The target is an HTH arsR-type domain-containing protein: MEPLLIYKALSNETRCQILSWLKNPENHFDEKPYLEQDLNFQVGVCVGDIQLKTGLAQSVISSYLLTMKKAGLLDSDRIGKWTYYRRNEKTIREFSEYVQNEL

The starting binder is a nanobody, numbered sequentially along its chain: DVQLVESGGGLVQPGGSLRLSCAASGFPIDLFSTGWFRQAPGKEREFIGSISSSDRRTFYAVSEKGRFTISRDNSKNTLYLQMNSLRPEDTAVYYCAAFGMADGDDADYWGQGTLVTVSS

Computed backbone of the complex, before any changes:
């Protein structure tokens, strides 16, 4: 867990919002297409759905997701033809403990 | 400076086994989901399977399930493909790949490929 990378990733309103949406994706995204493919939000939310919800250009969302990945805040899987992103709860827990104990 | 380099290809008899390696440089192998494709002569590139970025979950194309196993060694920064019960139809150039944003039969980064020939 690298705190400086996390500070950088979270110093942007949209990147914080993405993390928040992925905490409870059923409240923000439509799960029906996932269930039809024998998936659910345990795998995460596909890149296309995240991009659509932000309304940002593909290059911007790509840069944001990479920044959050490098900070360890997100995990990703390729399932079939799509890439899905989800929260890395281990990193988030470790960061919460770091803030409590060291800052 | 991102590079993926496959190795371990060669000639093997039908029914045989082969283990391919893909060494990553310029990035940690677990930064992205990674996986394997193959392309037989005169055919389109075909997805084989992938492994998740951090929790090592694997996903396979239905046709390859049971014969091929994907694994990763983060300490060696290397992805592997174990291929068993090989058939002449498995003859192809095998590519490792890394996935960030790419959809469909594409990937964000590709290796150069390693040739596997299955022939008696």
């Amino acid at each position: 867990m690298e705190p400086l990378l996390i500070y950088k990733a979270l110093s942007n309103e949209t990147r914080c919002q993405i993390l928040s949406w992925l905490k409870n994706p059923e409240n923000h995204f439509d799960e029906k297409p996932y269930l039809e493919q024998d998936l659910n939000f345990q795998v995460g939310v596909c890149v296309g759905d995240i991009q659509l919800k932000t309304g940002l250009a593909q290059s911007v969302i790509s840069s944001y997701l990479l920044t959050m990945k490098k900070a360890g805040l997100l995990d990703s899987d390729r399932i079939g033809k799509w890439t899905y992103y989800r929260r890395n709860e281990k990193t988030i827990r470790e960061f919460s403990e770091y803030v409590q104990n060291e800052l | 400076d991102v590079q993926l380099v496959e190795s371990g290809g060669g000639l093997v008899q039908p029914g045989g086994s082969l283990r391919l390696s893909c060494a990553a440089s310029g990035f940690p192998i677990d930064l992205f989901s990674t996986g394997w494709f193959r392309q037989a002569p005169g055919k389109e590139r075909e997805f084989i399977g992938s492994i998740s970025s951090s929790d090592r979950r694997t996903f396979y194309a239905v046709s390859e399930k049971g014969r091929f196993t994907i694994s990763r060694d983060n300490s060696k920064n290397t992805l592997y493909l174990q291929m068993n019960s090989l058939r002449p139809e498995d003859t192809a150039v095998y590519y490792c790949a890394a996935f960030g944003m790419a959809d469909g039969d594409d990937a964000d980064y590709w290796g150069q490929g390693t040739l596997v020939t299955v022939s008696s």

All structures and binding outcomes here are computed predictions, and none has been measured.

Does p.Asp105Tyr, in CDR3, make the nanobody a better or a worse binder? A worse one, by prediction. Asp105 only grazes the target's Arg78 and Lys81, and the tyrosine variant cannot be placed on the target with confidence. A negative charge near those two basic side chains may help even without close contact. The starting design remains the current lead.

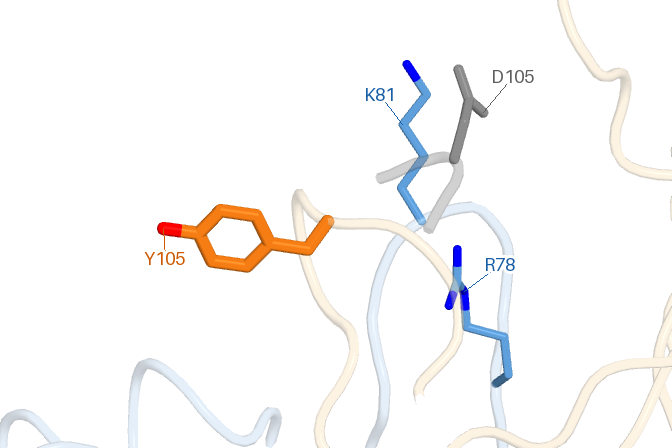
The p.Asp105Tyr variant is laid onto the starting pose, with the old side chain gray, the new one orange and target Arg78 and Lys81 blue. Dashes in these pictures mark polar contacts in a single prediction; some don't hold up in repeat predictions, and the text doesn't count them.

How does predicted affinity change with p.Ser52His and p.Ser53Tyr together in CDR2? It falls sharply, and neither is kept. Ser52 lies at the fringe of target Ser76 and Asp77, while binder Ser53 hydrogen-bonds to target Lys69 and the Ser76 backbone. No reliable pose emerges for the variant. Two rings probably crowd a loop that runs close to the target's strand, though their effects cannot be separated.

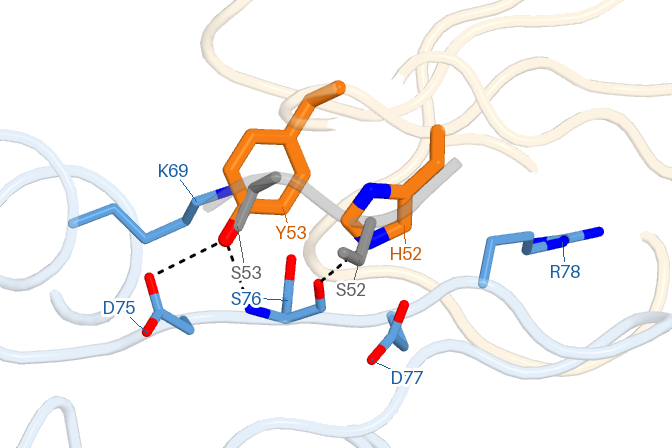
Mutations p.Ser52His and p.Ser53Tyr are shown with target Lys69 and Asp75 to Arg78.

Should p.Ser53Asn be a priority when choosing binders to make? No, predicted binding falls. Asparagine could in principle replace the serine's hydrogen bonds to target Lys69 and Ser76, yet the binding mode becomes uncertain. This CDR2 site seems sensitive to side-chain size, and serine stays.

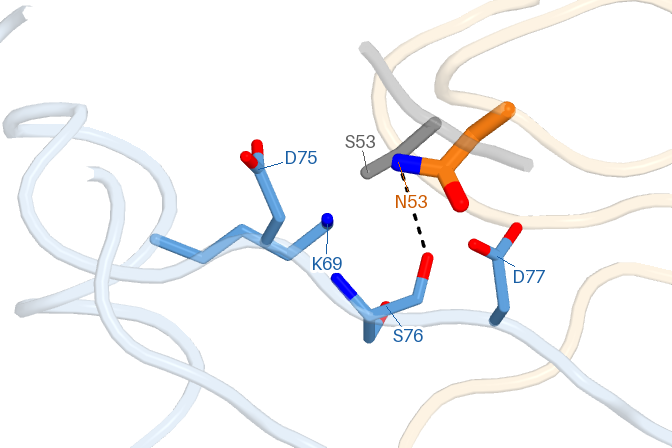
Mutation p.Ser53Asn appears beside target Lys69, Asp75, Ser76 and Asp77.

Do p.Ser33Pro in CDR1 and p.Asp103Glu in CDR3 leave affinity unchanged? No, predicted affinity increases, and this variant becomes the current lead. Ser33 rests against target Asp77 and hydrogen-bonds to the Arg78 backbone; proline gives up that bond but lies along Ser76, Asp77 and Arg78. Binder Glu103 keeps the aspartate's contact with target Trp82 and, one carbon longer, reaches the Gly48 backbone with a hydrogen bond.

Elsewhere, binder Ser50 gains packing against target Arg78, while binder Asp55 loses its salt bridge to target Arg86. Either a closer fit to the strand or the longer reach could explain the gain, as this step isolates neither mutation.

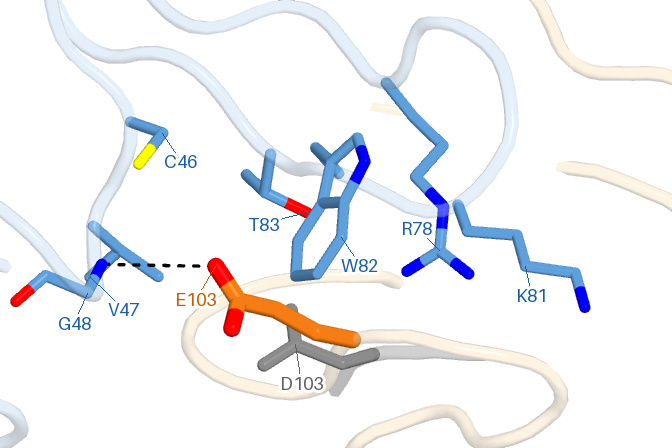
Mutation p.Asp103Glu is shown among target residues including Val47, Gly48 and Trp82.

What verdict describes the predicted effect of p.Pro33Glu with p.Ser50Met on binding? Decline, and a steep one, so both are dropped. In the current lead, Pro33 lines the target's strand, and Ser50 in CDR2 both touches target Arg78 and hydrogen-bonds to its backbone. The variant has no dependable pose. Glutamate may be repelled by target Asp77, while methionine adds bulk and removes the bonding hydroxyl.

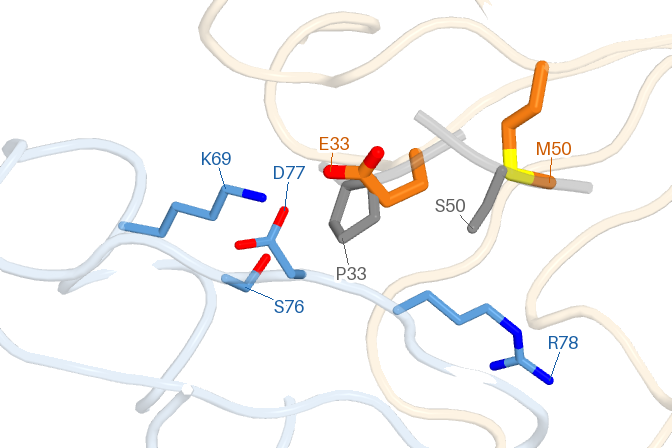
Mutations p.Pro33Glu and p.Ser50Met are drawn with target Lys69, Ser76, Asp77 and Arg78.

Could p.Phe99Tyr, in CDR3, weaken the interaction? Yes, it is predicted to, and phenylalanine stays. Both rings lie against target Arg78, a common pairing of aromatic and cationic groups. The contacts do not explain why the added hydroxyl is unfavorable.

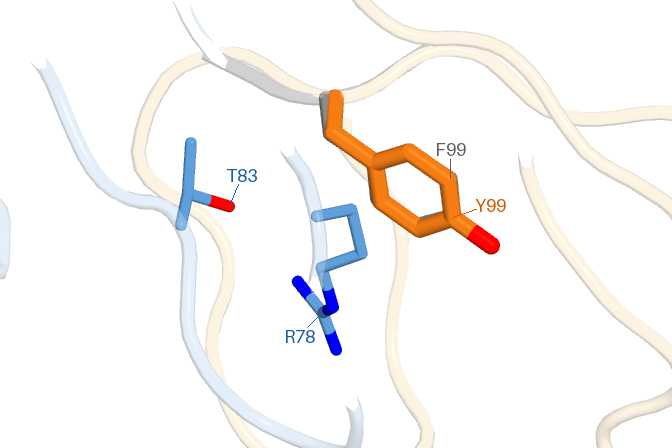
Mutation p.Phe99Tyr appears with target Arg78 and Thr83.

Is the binder better or worse with p.Met101Gln in CDR3? It is predicted to be worse, so the current lead stands. Met101 touches the target's helical residues Val47, Ile61 and Ser62. Glutamine keeps Val47 and Ser62, loses Ile61 and hydrogen-bonds to target Gln58, while binder Glu103 gains a bond to the target's Thr83 backbone. The new bonds may not repay the cost of taking a polar amide out of water and setting it against a partly nonpolar surface.

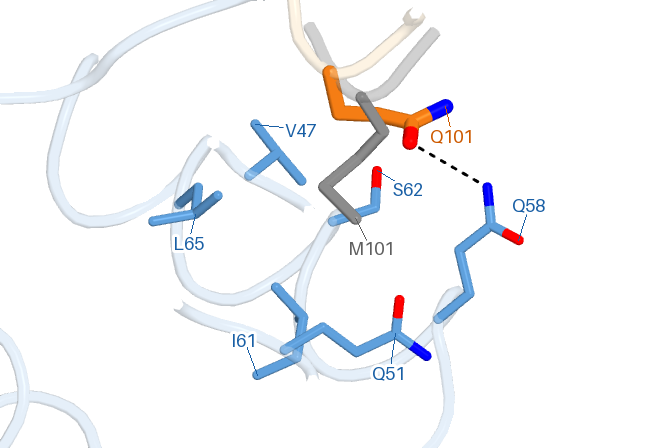
Mutation p.Met101Gln is shown near target Val47, Gln58, Ile61 and Ser62.

What happens to predicted affinity with p.Ser50Glu in CDR2? It falls a long way, and serine is retained. An acid might seem a natural partner for target Arg78, but the serine's hydrogen bond goes to that residue's backbone, and the glutamate variant finds no convincing placement. Limited room is a plausible cause, and would also fit the earlier variant carrying methionine here.

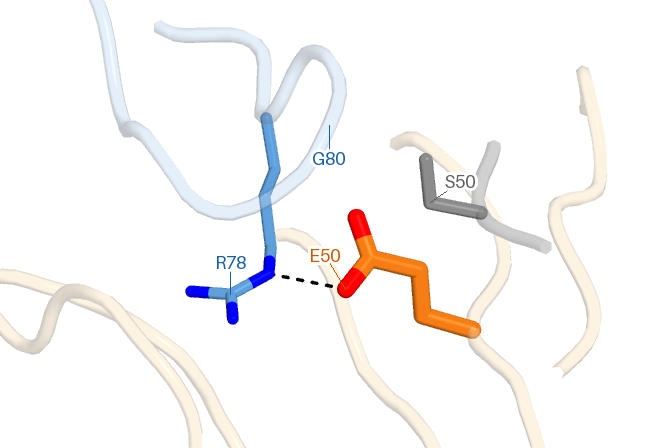
Mutation p.Ser50Glu is drawn beside target Arg78 and Gly80.

Does a variant with p.Pro33Tyr in CDR1 and p.Ser54Lys in CDR2 deserve priority? No, its predicted binding is much weaker. Pro33 fits against target residues Ser76 to Arg78, and binder Ser54 hydrogen-bonds to target Asp75; where their replacements sit is uncertain. Tyrosine may be too large for the proline's place, although this step alone cannot divide the loss between the mutations. Neither is carried forward.

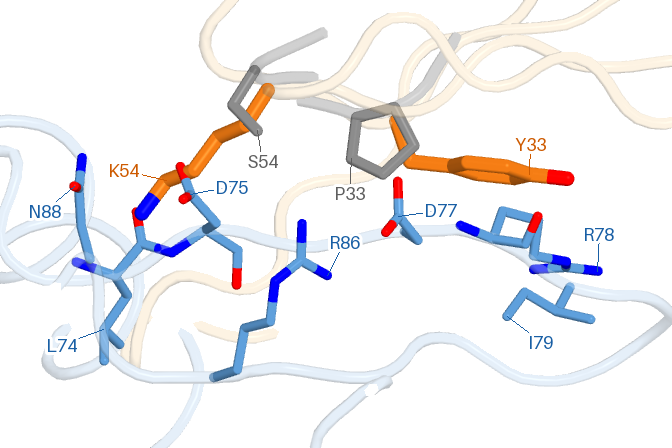
The variant with p.Pro33Tyr and p.Ser54Lys is laid onto the earlier pose, near target Asp75, Asp77, Arg78 and Arg86.

Does p.Pro33Asp alone leave affinity intact? No, predicted affinity drops steeply, so proline remains. Its contacts with target Ser76, Asp77 and Arg78 give way to a complex that cannot be modelled reliably. Repulsion from Asp77 may contribute, but since the tyrosine variant fares poorly along with both acidic ones, the broader inference is that this CDR1 site prefers a compact, uncharged residue.

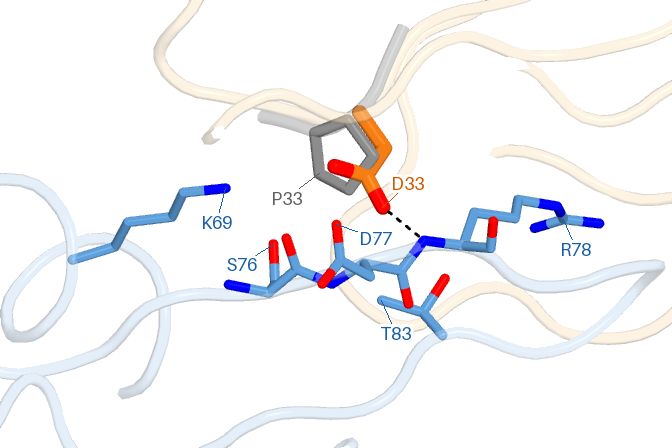
Mutation p.Pro33Asp appears with target residues including Ser76, Asp77 and Arg78.

What is the predicted consequence of p.Met101Val for binding? Improvement, making this the current lead. The shorter CDR3 side chain still meets target Val47 and Ser62, though it no longer reaches Ile61. Binder Phe47 gains contact with target Gly80, as does binder Phe59 with target Asp77, and binder Glu103 bonds to the target's Val47 backbone. A backbone-to-backbone bond between binder Ser53 and target Ser76 is lost.

Valine and glutamine both give up target Ile61, with opposite outcomes. That suggests a compact, nonpolar side chain matters more here than reach.

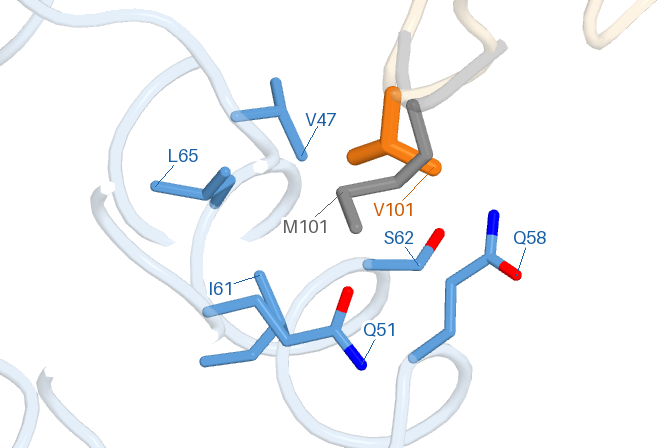
Mutation p.Met101Val is shown near target Val47, Gln58, Ile61 and Ser62.

Might p.Ser53Ala with p.Phe59Trp, both in CDR2, weaken the interaction? Yes, weaker binding is expected, and neither is kept. Alanine lacks the hydroxyl of Ser53 and only brushes target Lys69, Ser76 and Asp77, losing the hydrogen bonds to the first two. Binder Phe59 contacts target Asp77 and Ile79, whereas tryptophan keeps only Ile79. Binder Phe47 also loses contact with target Arg78, and binder Ser52 its bond to target Asp77. Either mutation could be responsible.

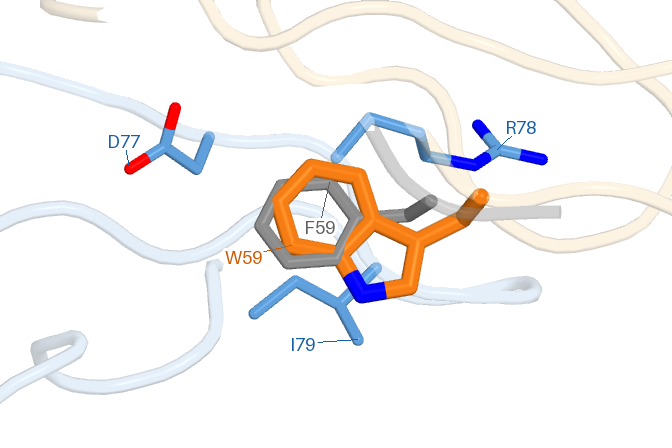
Mutation p.Phe59Trp is drawn with target Asp77, Arg78 and Ile79.

Does p.Gly100Leu, in CDR3, give a better or a worse binder? A better one, by prediction, and it becomes the current lead. Glycine offers only a backbone hydrogen bond to target Tyr85. Leucine preserves that bond and settles against Ser62, Leu65 and Leu66 on a target helix. Covering this largely hydrophobic patch probably outweighs what binder Glu103 loses, namely its packing against target Val47 and its bond to the Thr83 backbone.

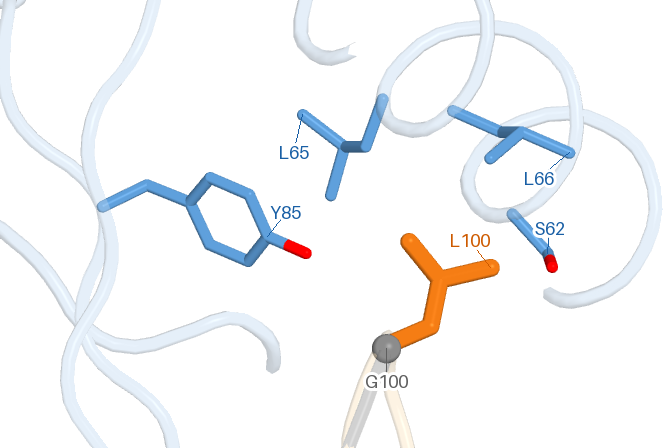
Mutation p.Gly100Leu appears with target Ser62, Leu65, Leu66 and Tyr85.

How does predicted affinity respond to p.Phe99Asp in CDR3? It falls heavily, and the mutation is set aside. Phe99 rests on target Arg78, and although aspartate could in principle form a salt bridge there, the variant has no trustworthy pose. Together with the milder loss for tyrosine, this suggests that the site favors a broad, nonpolar ring.

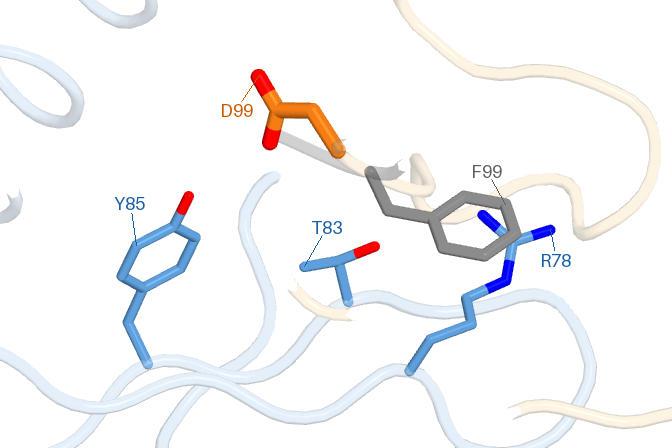
The p.Phe99Asp variant is laid onto the earlier pose, beside target Arg78, Thr83 and Tyr85.

Is p.Phe59Leu, in CDR2, worth prioritizing? No, predicted binding falls, and phenylalanine stays. Leucine holds on to target Ile79 but loses Asp77. The backbone of binder Ser53 gains a bond to Asp77, while binder Ser52 loses its own, and the backbones of binder Ala102 and Asp106 lose bonds to target Thr83 and Arg78, respectively. Since tryptophan also misses Asp77, phenylalanine may have the shape best suited to spanning both strand residues.

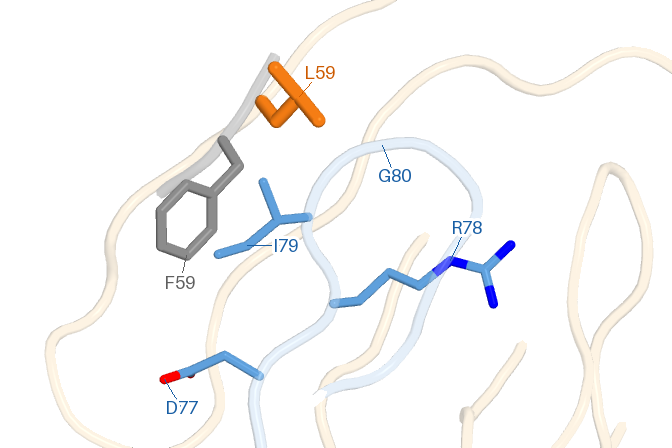
Mutation p.Phe59Leu is shown with target Asp77, Arg78, Ile79 and Gly80.

Does p.Ser54Lys on its own leave affinity intact? Yes, predicted affinity is about the same, and the current lead is unchanged. Serine and lysine both touch target Asp75 from CDR2, and the lysine forms no salt bridge. This tolerance points to p.Pro33Tyr as the likelier cause of the earlier paired loss, although the surrounding design has since changed.

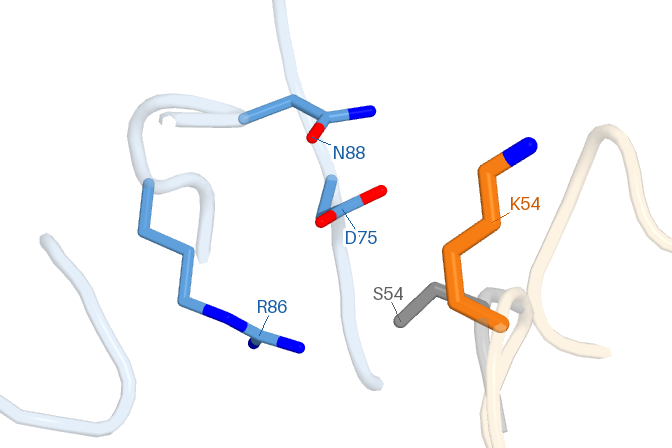
Mutation p.Ser54Lys is drawn near target Asp75, Arg86 and Asn88.

The best design overall carries p.Ser33Pro, p.Gly100Leu, p.Met101Val and p.Asp103Glu. It has a confidently modelled interface and is predicted to bind far better than the starting nanobody.

Its sequence is: DVQLVESGGGLVQPGGSLRLSCAASGFPIDLFPTGWFRQAPGKEREFIGSISSSDRRTFYAVSEKGRFTISRDNSKNTLYLQMNSLRPEDTAVYYCAAFLVAEGDDADYWGQGTLVTVSS

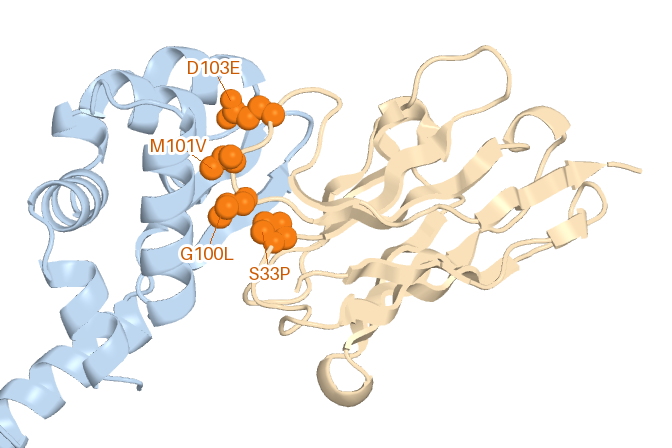
The whole final complex is shown with the target pale blue, the binder pale orange and the side chains that differ from the start as orange spheres.

Against this target, the predictions favor a close fit to the strand from Asp75 to Ile79, especially around Arg78. On the binder, that means compact residues at Pro33, Ser50, Ser52 and Ser53, with the serines supplying hydrogen bonds, and phenylalanine at positions 59 and 99. The backbones of binder Ala102, Gly104 and Asp106 also hold target Arg78. The target's helices favor nonpolar partners, with binder Leu100 and Val101 joining the contacts made by Leu31 and Phe32. Binder Glu103 reaches the backbone of target Val47 and Gly48, though its benefit is seen only together with Pro33.

The predictions disfavor bulky or acidic replacements at binder positions 33 and 50, larger residues at 53, added polarity at 99 and 101, and tyrosine in place of Asp105, while position 54 tolerates lysine. Adding an opposite charge near a charged target residue brings no predicted gain in these variants, so shape and nonpolar packing appear to be the better guides.